# A nanobody against a RelE/ParE family toxin

We begin with a 113-residue nanobody and its target, a type II toxin-antitoxin system RelE/ParE family toxin from Pseudomonadota.

Target: MPHQVKFTPRAERHLRDLQHYIAAEAGPQTAGRYIERVIDYCLRLETFPLRGTQRDDLRAGLRVLGFERRVAIAFSVEDAVVVVHGIFYGGQDFERLWRDKS

Starting nanobody: DVQLVESGGGLVQPGGSLRLSCAASESISRFRPMAWYRQGPGEQRELVAVILSSEFRNYADSVKGRFTISRDNAKNMVYLLMSNLRPEDTAVYYCNRRRDGPWGQGTQVTVSS

Folding the sequences together gives this model.
Amino acid sequence: MPHQVKFTPRAERHLRDLQHYIAAEAGPQTAGRYIERVIDYCLRLETFPLRGTQRDDLRAGLRVLGFERRVAIAFSVEDAVVVVHGIFYGGQDFERLWRDKS
Amino acid sequence: DVQLVESGGGLVQPGGSLRLSCAASESISRFRPMAWYRQGPGEQRELVAVILSSEFRNYADSVKGRFTISRDNAKNMVYLLMSNLRPEDTAVYYCNRRRDGPWGQGTQVTVSS
């Protein structure tokens, strides 16, 4: 049975922030296309949810998947649901960004 | 498994409007992304609009400013309001929870004078 992918309010806010950032740097058309590709990539977790690197050190059950070496997707697999907790731009600095909300 | 049934298509003149409906057989989480796709004659299926929550929507460039995706989670419905329709919008429109299927029958939209 395929998993359902859900985005938390934090992950949705991250997508909105990323869209605004790219729009300012490269225009709204480029930003929209990039956000579409990020969302589509997350939705692939419905079929192959156990991807990415396990990061239980950051949160029990957390997995982190990279997209185009620029975006880190933080998610967990909880029964038949994939929960996307965050979308982080900035590549390899994901750990700092994950913790920086306090 | 949730079944999705598209409706609301039809024949319309250029500049006209239509509202497509997608009825889900079961409750769909308000956080579950939903999307409309379309496939024109001889074309590959393309993403038209995606909605994560009522606060976040994204559109293909070809329809931005003309189409609006929305959802009513209490009624298990997703909608696509299409305005200022053009002949190039002629296609079978599909509602889907997943990019790779399975696909329903879709609903035909034909824009012609």
């Amino acid at each position: 049975m395929p998993h359902q992918v859900k985005f938390t309010p934090r992950a949705e806010r991250h997508l909105r922030d990323l869209q605004h950032y790219i729009a300012a740097e490269a225009g709204p058309q480029t930003a929209g296309r990039y956000i579409e590709r990020v969302i589509d990539y997350c939705l692939r977790l419905e079929t192959f949810p156990l991807r990415g690197t396990q990061r239980d050190d950051l949160r029990a059950g957390l997995r982190v998947l990279g997209f185009e070496r620029r975006v880190a997707i933080a998610f967990s697999v909880e029964d038949a649901v994939v929960v996307v907790h965050g979308i982080f731009y900035g590549g390899q600095d994901f750990e700092r960004l994950w913790r920086d909300k306090s | 498994d949730v079944q999705l049934v598209e409706s609301g298509g039809g024949l319309v003149q250029p500049g006209g409007s239509l509202r497509l409906s997608c009825a889900a057989s079961e409750s769909i989480s308000r956080f579950r992304p939903m999307a409309w796709y379309r496939q024109g004659p001889g074309e590959q299926r393309e993403l038209v609009a995606v909605i994560l929550s009522s606060e976040f929507r994204n559109y293909a460039d070809s329809v931005k400013g003309r189409f609006t995706i929305s959802r009513d989670n209490a009624k298990n419905m997703v909608y696509l309001l299409m305005s200022n329709l053009r002949p190039e919008d002629t296609a079978v429109y599909y509602c889907n929870r997943r990019r790779d299927g399975p696909w329903g029958q879709g609903t035909q939209v034909t824009v012609s004078s």

The structures and binding changes you will see were all predicted by computer, not measured in a lab. Numbering runs sequentially along each chain, without an antibody scheme.

The nanobody sat across a strand and neighbouring helices of the toxin. In CDR1, F31 lay against toxin K6 and P9 and formed a backbone hydrogen bond with F7. In CDR2, L52 and F56 covered a largely hydrophobic patch including toxin F7, L15, I35 and I39. In CDR3, R98 and R99 formed salt bridges with toxin E46 and D40. Each design was made from the best so far, which we will call the parent.

## F31E/L52K

We start with F31E/L52K, after which the binder was predicted to bind much less readily. No reliable pose emerged. Both edits put charges where hydrophobic side chains had been, and burying lysine against toxin F7 and I39 was probably costly.

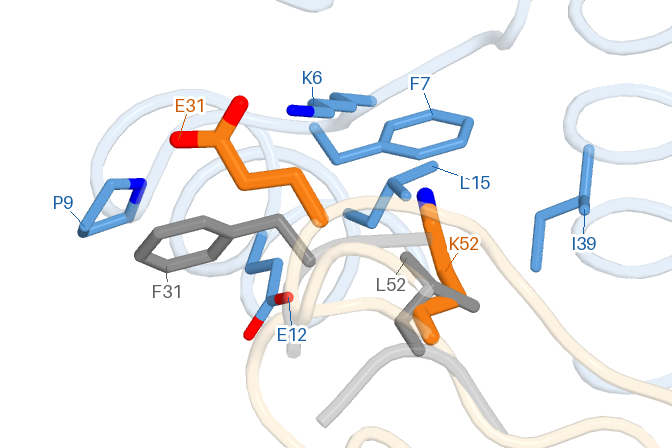
Binder F31E/L52K laid onto the parent's pose near toxin K6, F7, P9 and I39, with old side chains gray, new ones orange and toxin residues blue. Here and below, any dashes link polar atoms that lie close in one sampled model; the text goes by what most predictions agree on, which may be fewer bonds.

## L52R/R98M

The L52R/R98M variant was modelled as a far weaker binder than the parent. Its placement was uncertain, but it again brought charge to the hydrophobic patch, and methionine could not keep R98's salt bridge to toxin E46.

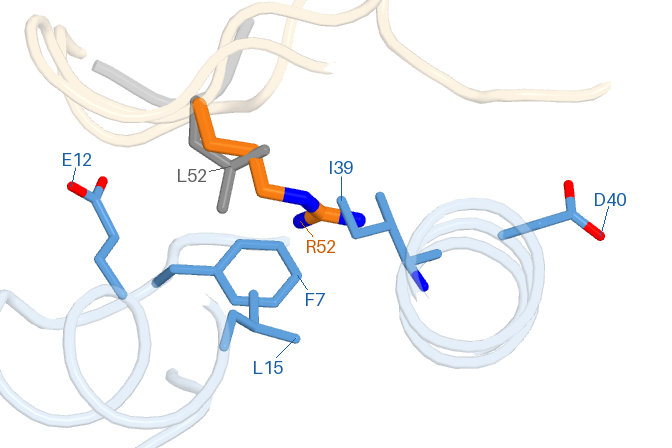
Binder L52R laid onto the parent's pose near toxin F7, E12 and I39.

## E55Y/R97Y

Following E55Y/R97Y, the complex showed impaired predicted binding. Binder E55 had only grazed toxin R16, and R97 had grazed E46. Losing these opposite charges may have mattered, but such faint contacts and an unresolved pose explain little.

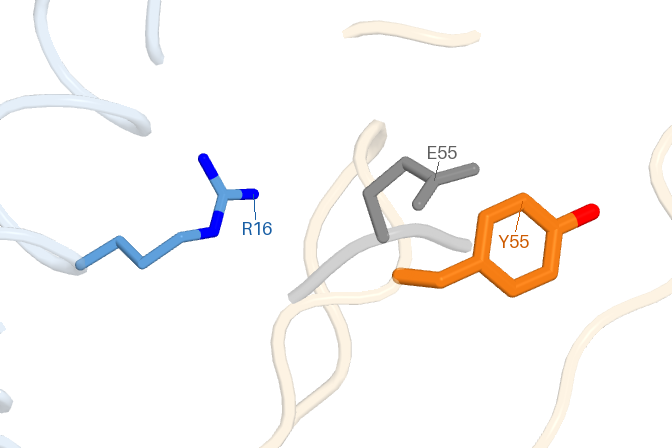
Binder E55Y beside toxin R16.

## F31Y/F56W

F31Y/F56W was expected to leave the binder less able to bind. Both positions stayed aromatic, yet the model found no dependable arrangement. Tryptophan may have been too bulky for F56's place among toxin L15, R16, I35 and I39, though the added hydroxyl at 31 could also be responsible.

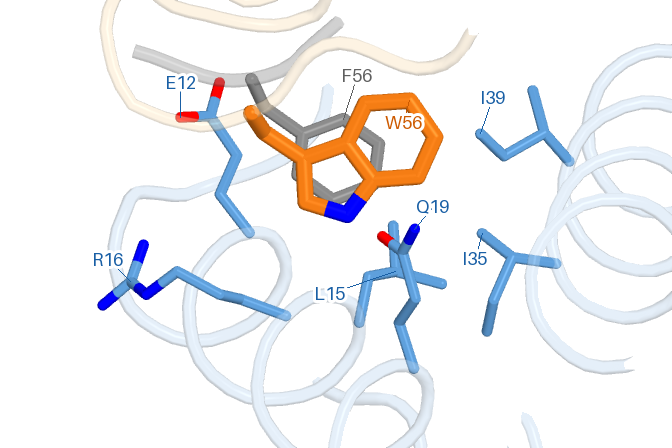
Binder F56W among toxin L15, R16, I35 and I39.

## F56L/R99I

With F56L/R99I, the binder was predicted to bind less readily, and its position was unclear. Leucine offered the patch less surface than phenylalanine, while isoleucine gave up the salt bridge to toxin D40. Either could account for the loss.

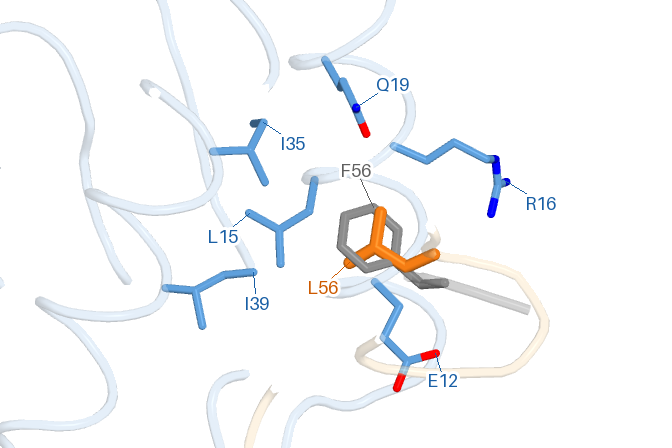
Binder F56L among toxin L15, R16, I35 and I39.

## S29D/Y59F

The S29D/Y59F variant was modelled as the stronger binder and became the parent. Serine had simply rested against toxin K6, and aspartate added a salt bridge to it. Position 59 made no lasting contact either way. Charge pairing is therefore the likelier explanation, and the gain came despite F56 losing touch with toxin I39 and R98 loosening from E46.

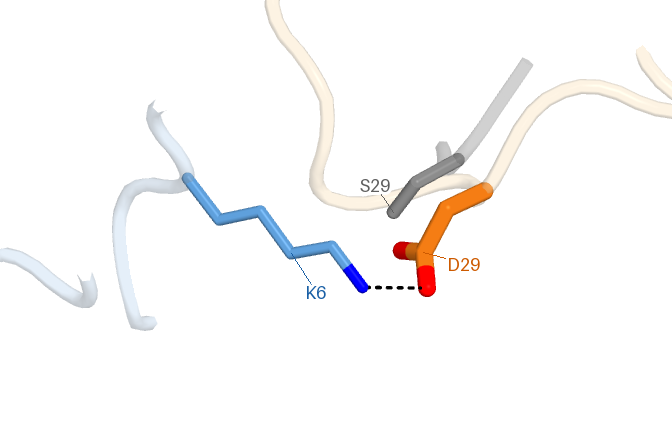
Binder S29D beside toxin K6.

## N58S/R98L

After N58S/R98L, predicted binding was impaired. Binder N58 had formed hydrogen bonds with toxin Q19 and the backbone of G32, and the shorter serine scarcely reached them. L98 settled against toxin L43 and F56 regained I39, but this apparently did not compensate.

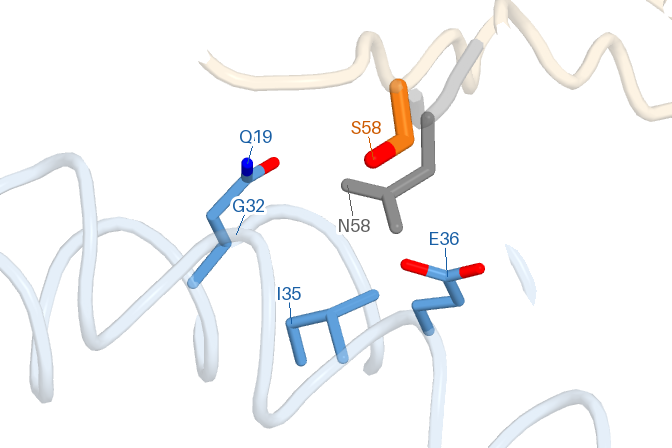
Binder N58S near toxin Q19, G32, I35 and E36.

## D29N/S53R/F56Y

D29N/S53R/F56Y was expected to leave the binder far less able to bind. Without a trustworthy pose, we have three suspects. Asparagine removed the charge facing toxin K6, a long arginine replaced the serine bonded to E12, and tyrosine brought a hydroxyl to the hydrophobic patch.

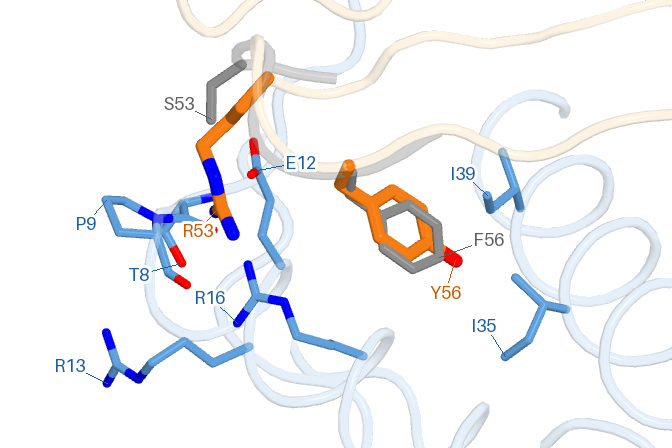
Binder S53R and F56Y laid onto the parent's pose near toxin E12, R16, I35 and I39.

## S53G/D100A

Given S53G/D100A, the binder was predicted to bind about as before, so the parent stayed. The serine's hydrogen bond to toxin E12 gave way to backbone bonds from binder G53, E55 and F56, perhaps an even trade. Position 100 had no persistent contact before or after.

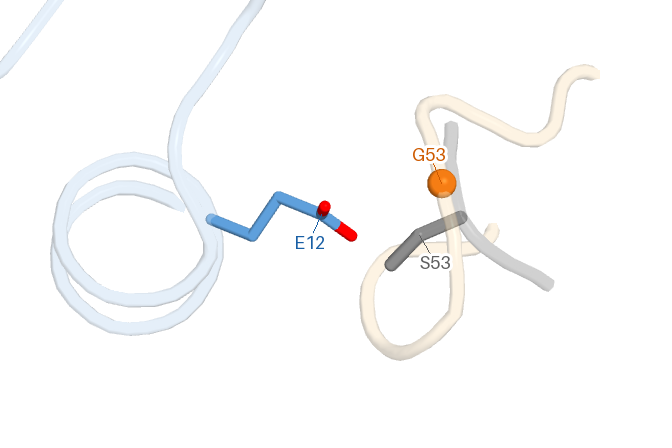
Binder S53G beside toxin E12.

## R32F/E55Y

The R32F/E55Y variant was modelled as neither stronger nor weaker, and was not kept. Phenylalanine retained the contact with toxin Q4 and added K6, while Y55 drifted from R16. Binder R97 and R98 found hydrogen bonds to toxin Q4 and the H3 backbone. Notice that extra contacts brought no net gain.

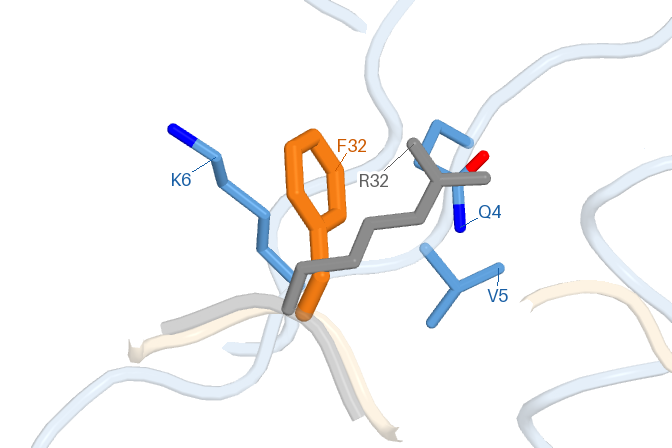
Binder R32F beside toxin Q4, V5 and K6.

## L52V/F56L

Following L52V/F56L, predicted binding was severely impaired, with no settled pose. L52 had leaned on toxin F7 and E12, and F56 on L15, R16, Q19 and I35. Both replacements were hydrophobic but smaller, and probably left the patch underfilled.

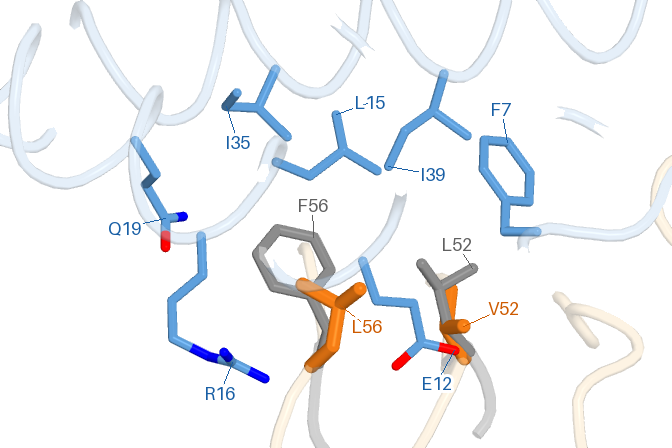
Binder L52V/F56L laid onto the parent's pose near toxin F7, L15, R16 and I35.

## D29Q/F59Y

D29Q/F59Y was expected to leave the binder less able to bind. Neutral glutamine lost contact with toxin K6, and the restored tyrosine only brushed E36. Binder N58 also lost its bond to toxin Q19, while new hydrophobic contacts with V5 and I39 seemingly fell short. This fits a role for the charge at 29, though again both positions changed together.

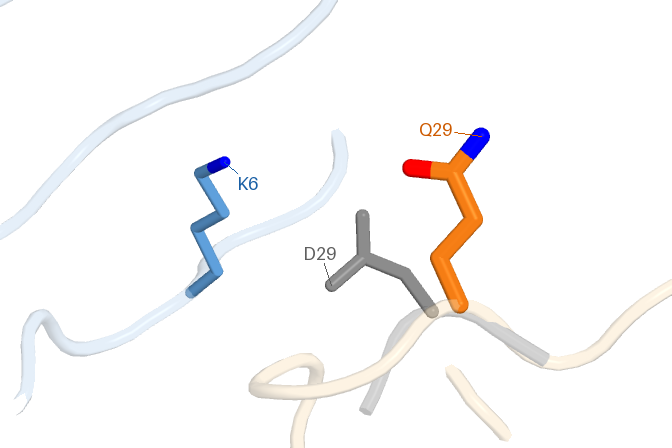
Binder D29Q beside toxin K6.

## D29P/R99G

Carrying D29P/R99G, the binder was predicted to bind much less readily and could not be placed with confidence. Proline removed the salt bridge to toxin K6, and glycine removed an arginine that, in this parent, only skimmed D40. Both may also have disturbed their loops, proline by restricting the backbone and glycine by loosening it.

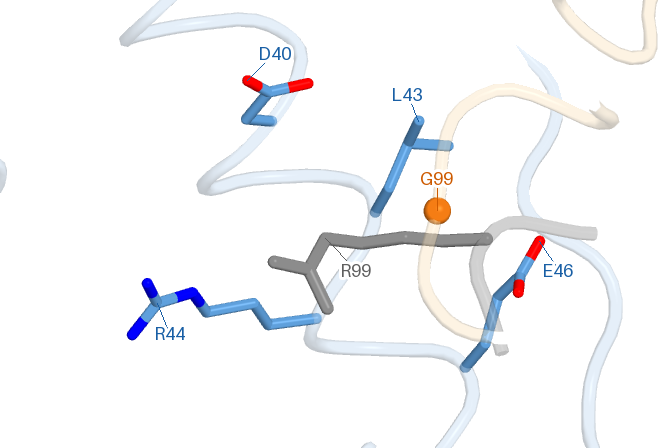
Binder R99G near toxin D40, L43, R44 and E46.

## E55D/R98N/D100A

The E55D/R98N/D100A variant was modelled as the stronger binder and became the parent. Positions 55 and 98 remained marginal, near toxin R16 and E46 respectively. The clear addition was a hydrogen bond from the A100 backbone to E46. Removing a negative charge near that glutamate may have helped, but D100A had brought no net gain alongside S53G, so we cannot credit it alone.

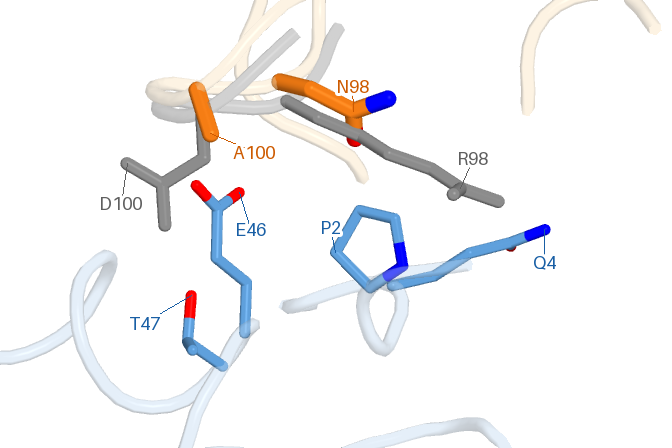
Binder R98N and D100A near toxin P2, Q4, E46 and T47.

## P33L/S53G

Following P33L/S53G, the complex showed greatly improved predicted binding, and this became the parent. Proline had contacted toxin F7, whereas leucine reached both F7 and I39, and binder F56 returned to I39 too. G53 gave up the serine's bond to toxin E12, but the D55 backbone supplied one. Binder R32 also gained contact with toxin K6 as D29 eased away.

Better filling of the hydrophobic patch is a plausible reason. S53G had made little difference in its earlier pairing, which points toward leucine, although the two may have cooperated.

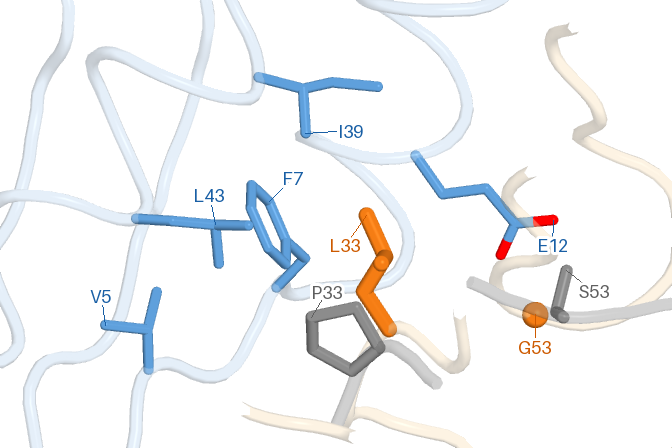
Binder P33L/S53G near toxin F7, E12, I39 and L43.

## V50Q/R99N

V50Q/R99N was expected to leave the binder far less able to bind, and gave no credible pose. In this parent, R99 lay along toxin L43 and R44 and formed a salt bridge with D40. Asparagine had neither its reach nor its charge. Glutamine at 50 also put a polar group near toxin I39.

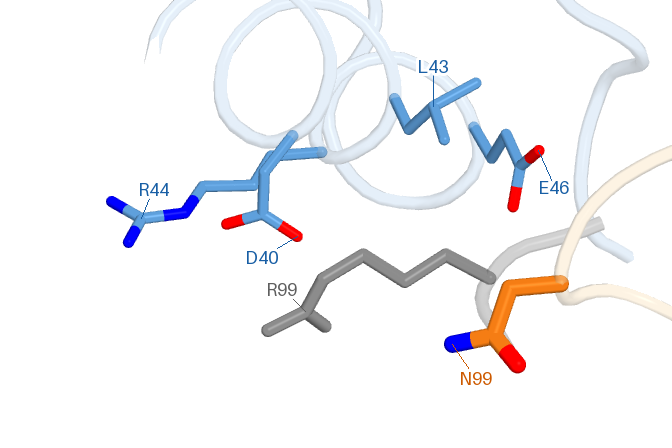
Binder R99N near toxin D40, L43, R44 and E46.

## L52I/F56L

With L52I/F56L, the binder was predicted to bind much less readily, and its pose was again unresolved. Isoleucine matches leucine in size but branches closer to the backbone, which may have spoiled the fit against toxin F7. Position 56 also lost the ring that had spanned toxin L15, I35 and I39.

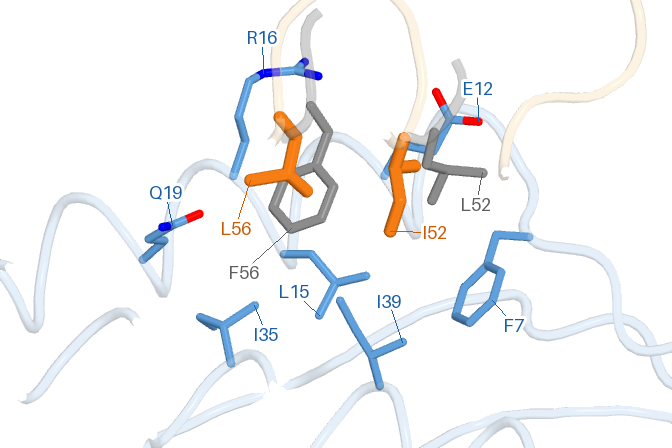
Binder L52I/F56L laid onto the parent's pose near toxin F7, L15, I35 and I39.

## What this target wants

The best design carried S29D/P33L/S53G/E55D/Y59F/R98N/D100A. It was predicted to bind far better than the start, with a confidently modelled interface.

Final nanobody: DVQLVESGGGLVQPGGSLRLSCAASESIDRFRLMAWYRQGPGEQRELVAVILGSDFRNFADSVKGRFTISRDNAKNMVYLLMSNLRPEDTAVYYCNRNRAGPWGQGTQVTVSS

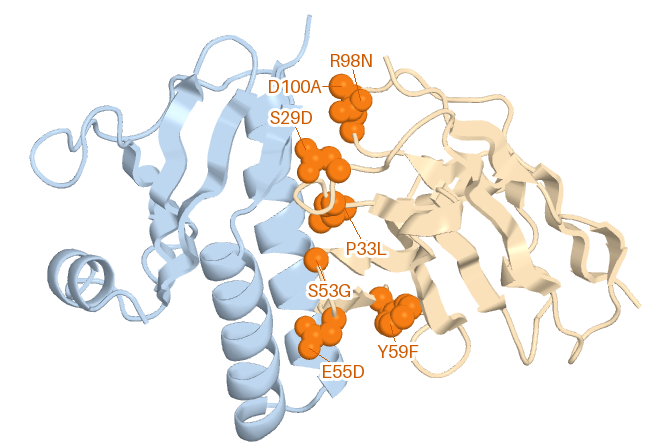
The final complex, with the toxin pale blue, the binder pale orange and side chains that differ from the start as orange spheres.

So what do the predictions favor? At the centre, they favor well-fitted hydrophobic side chains: binder L33, L52 and F56 over toxin F7, L15, I35 and I39, with F31 against K6 and P9. Every design that replaced L52 or F56 fared worse, even with conservative choices, though each carried other edits too.

Around that centre, they favor complementary charges, with binder D29 facing toxin K6, D55 facing R16, D61 facing R33 and R99 facing D40. They also favor the amide of binder N58 reaching toxin Q19 and G32, and small residues at 53 and 100, where the CDR2 and CDR3 backbones bonded to toxin E12 and E46.

The predictions argue against putting charge in the hydrophobic patch, resizing or reshaping L52 and F56, and removing the charge at 29 or 99. Since no edit was tested alone, these preferences remain inferences.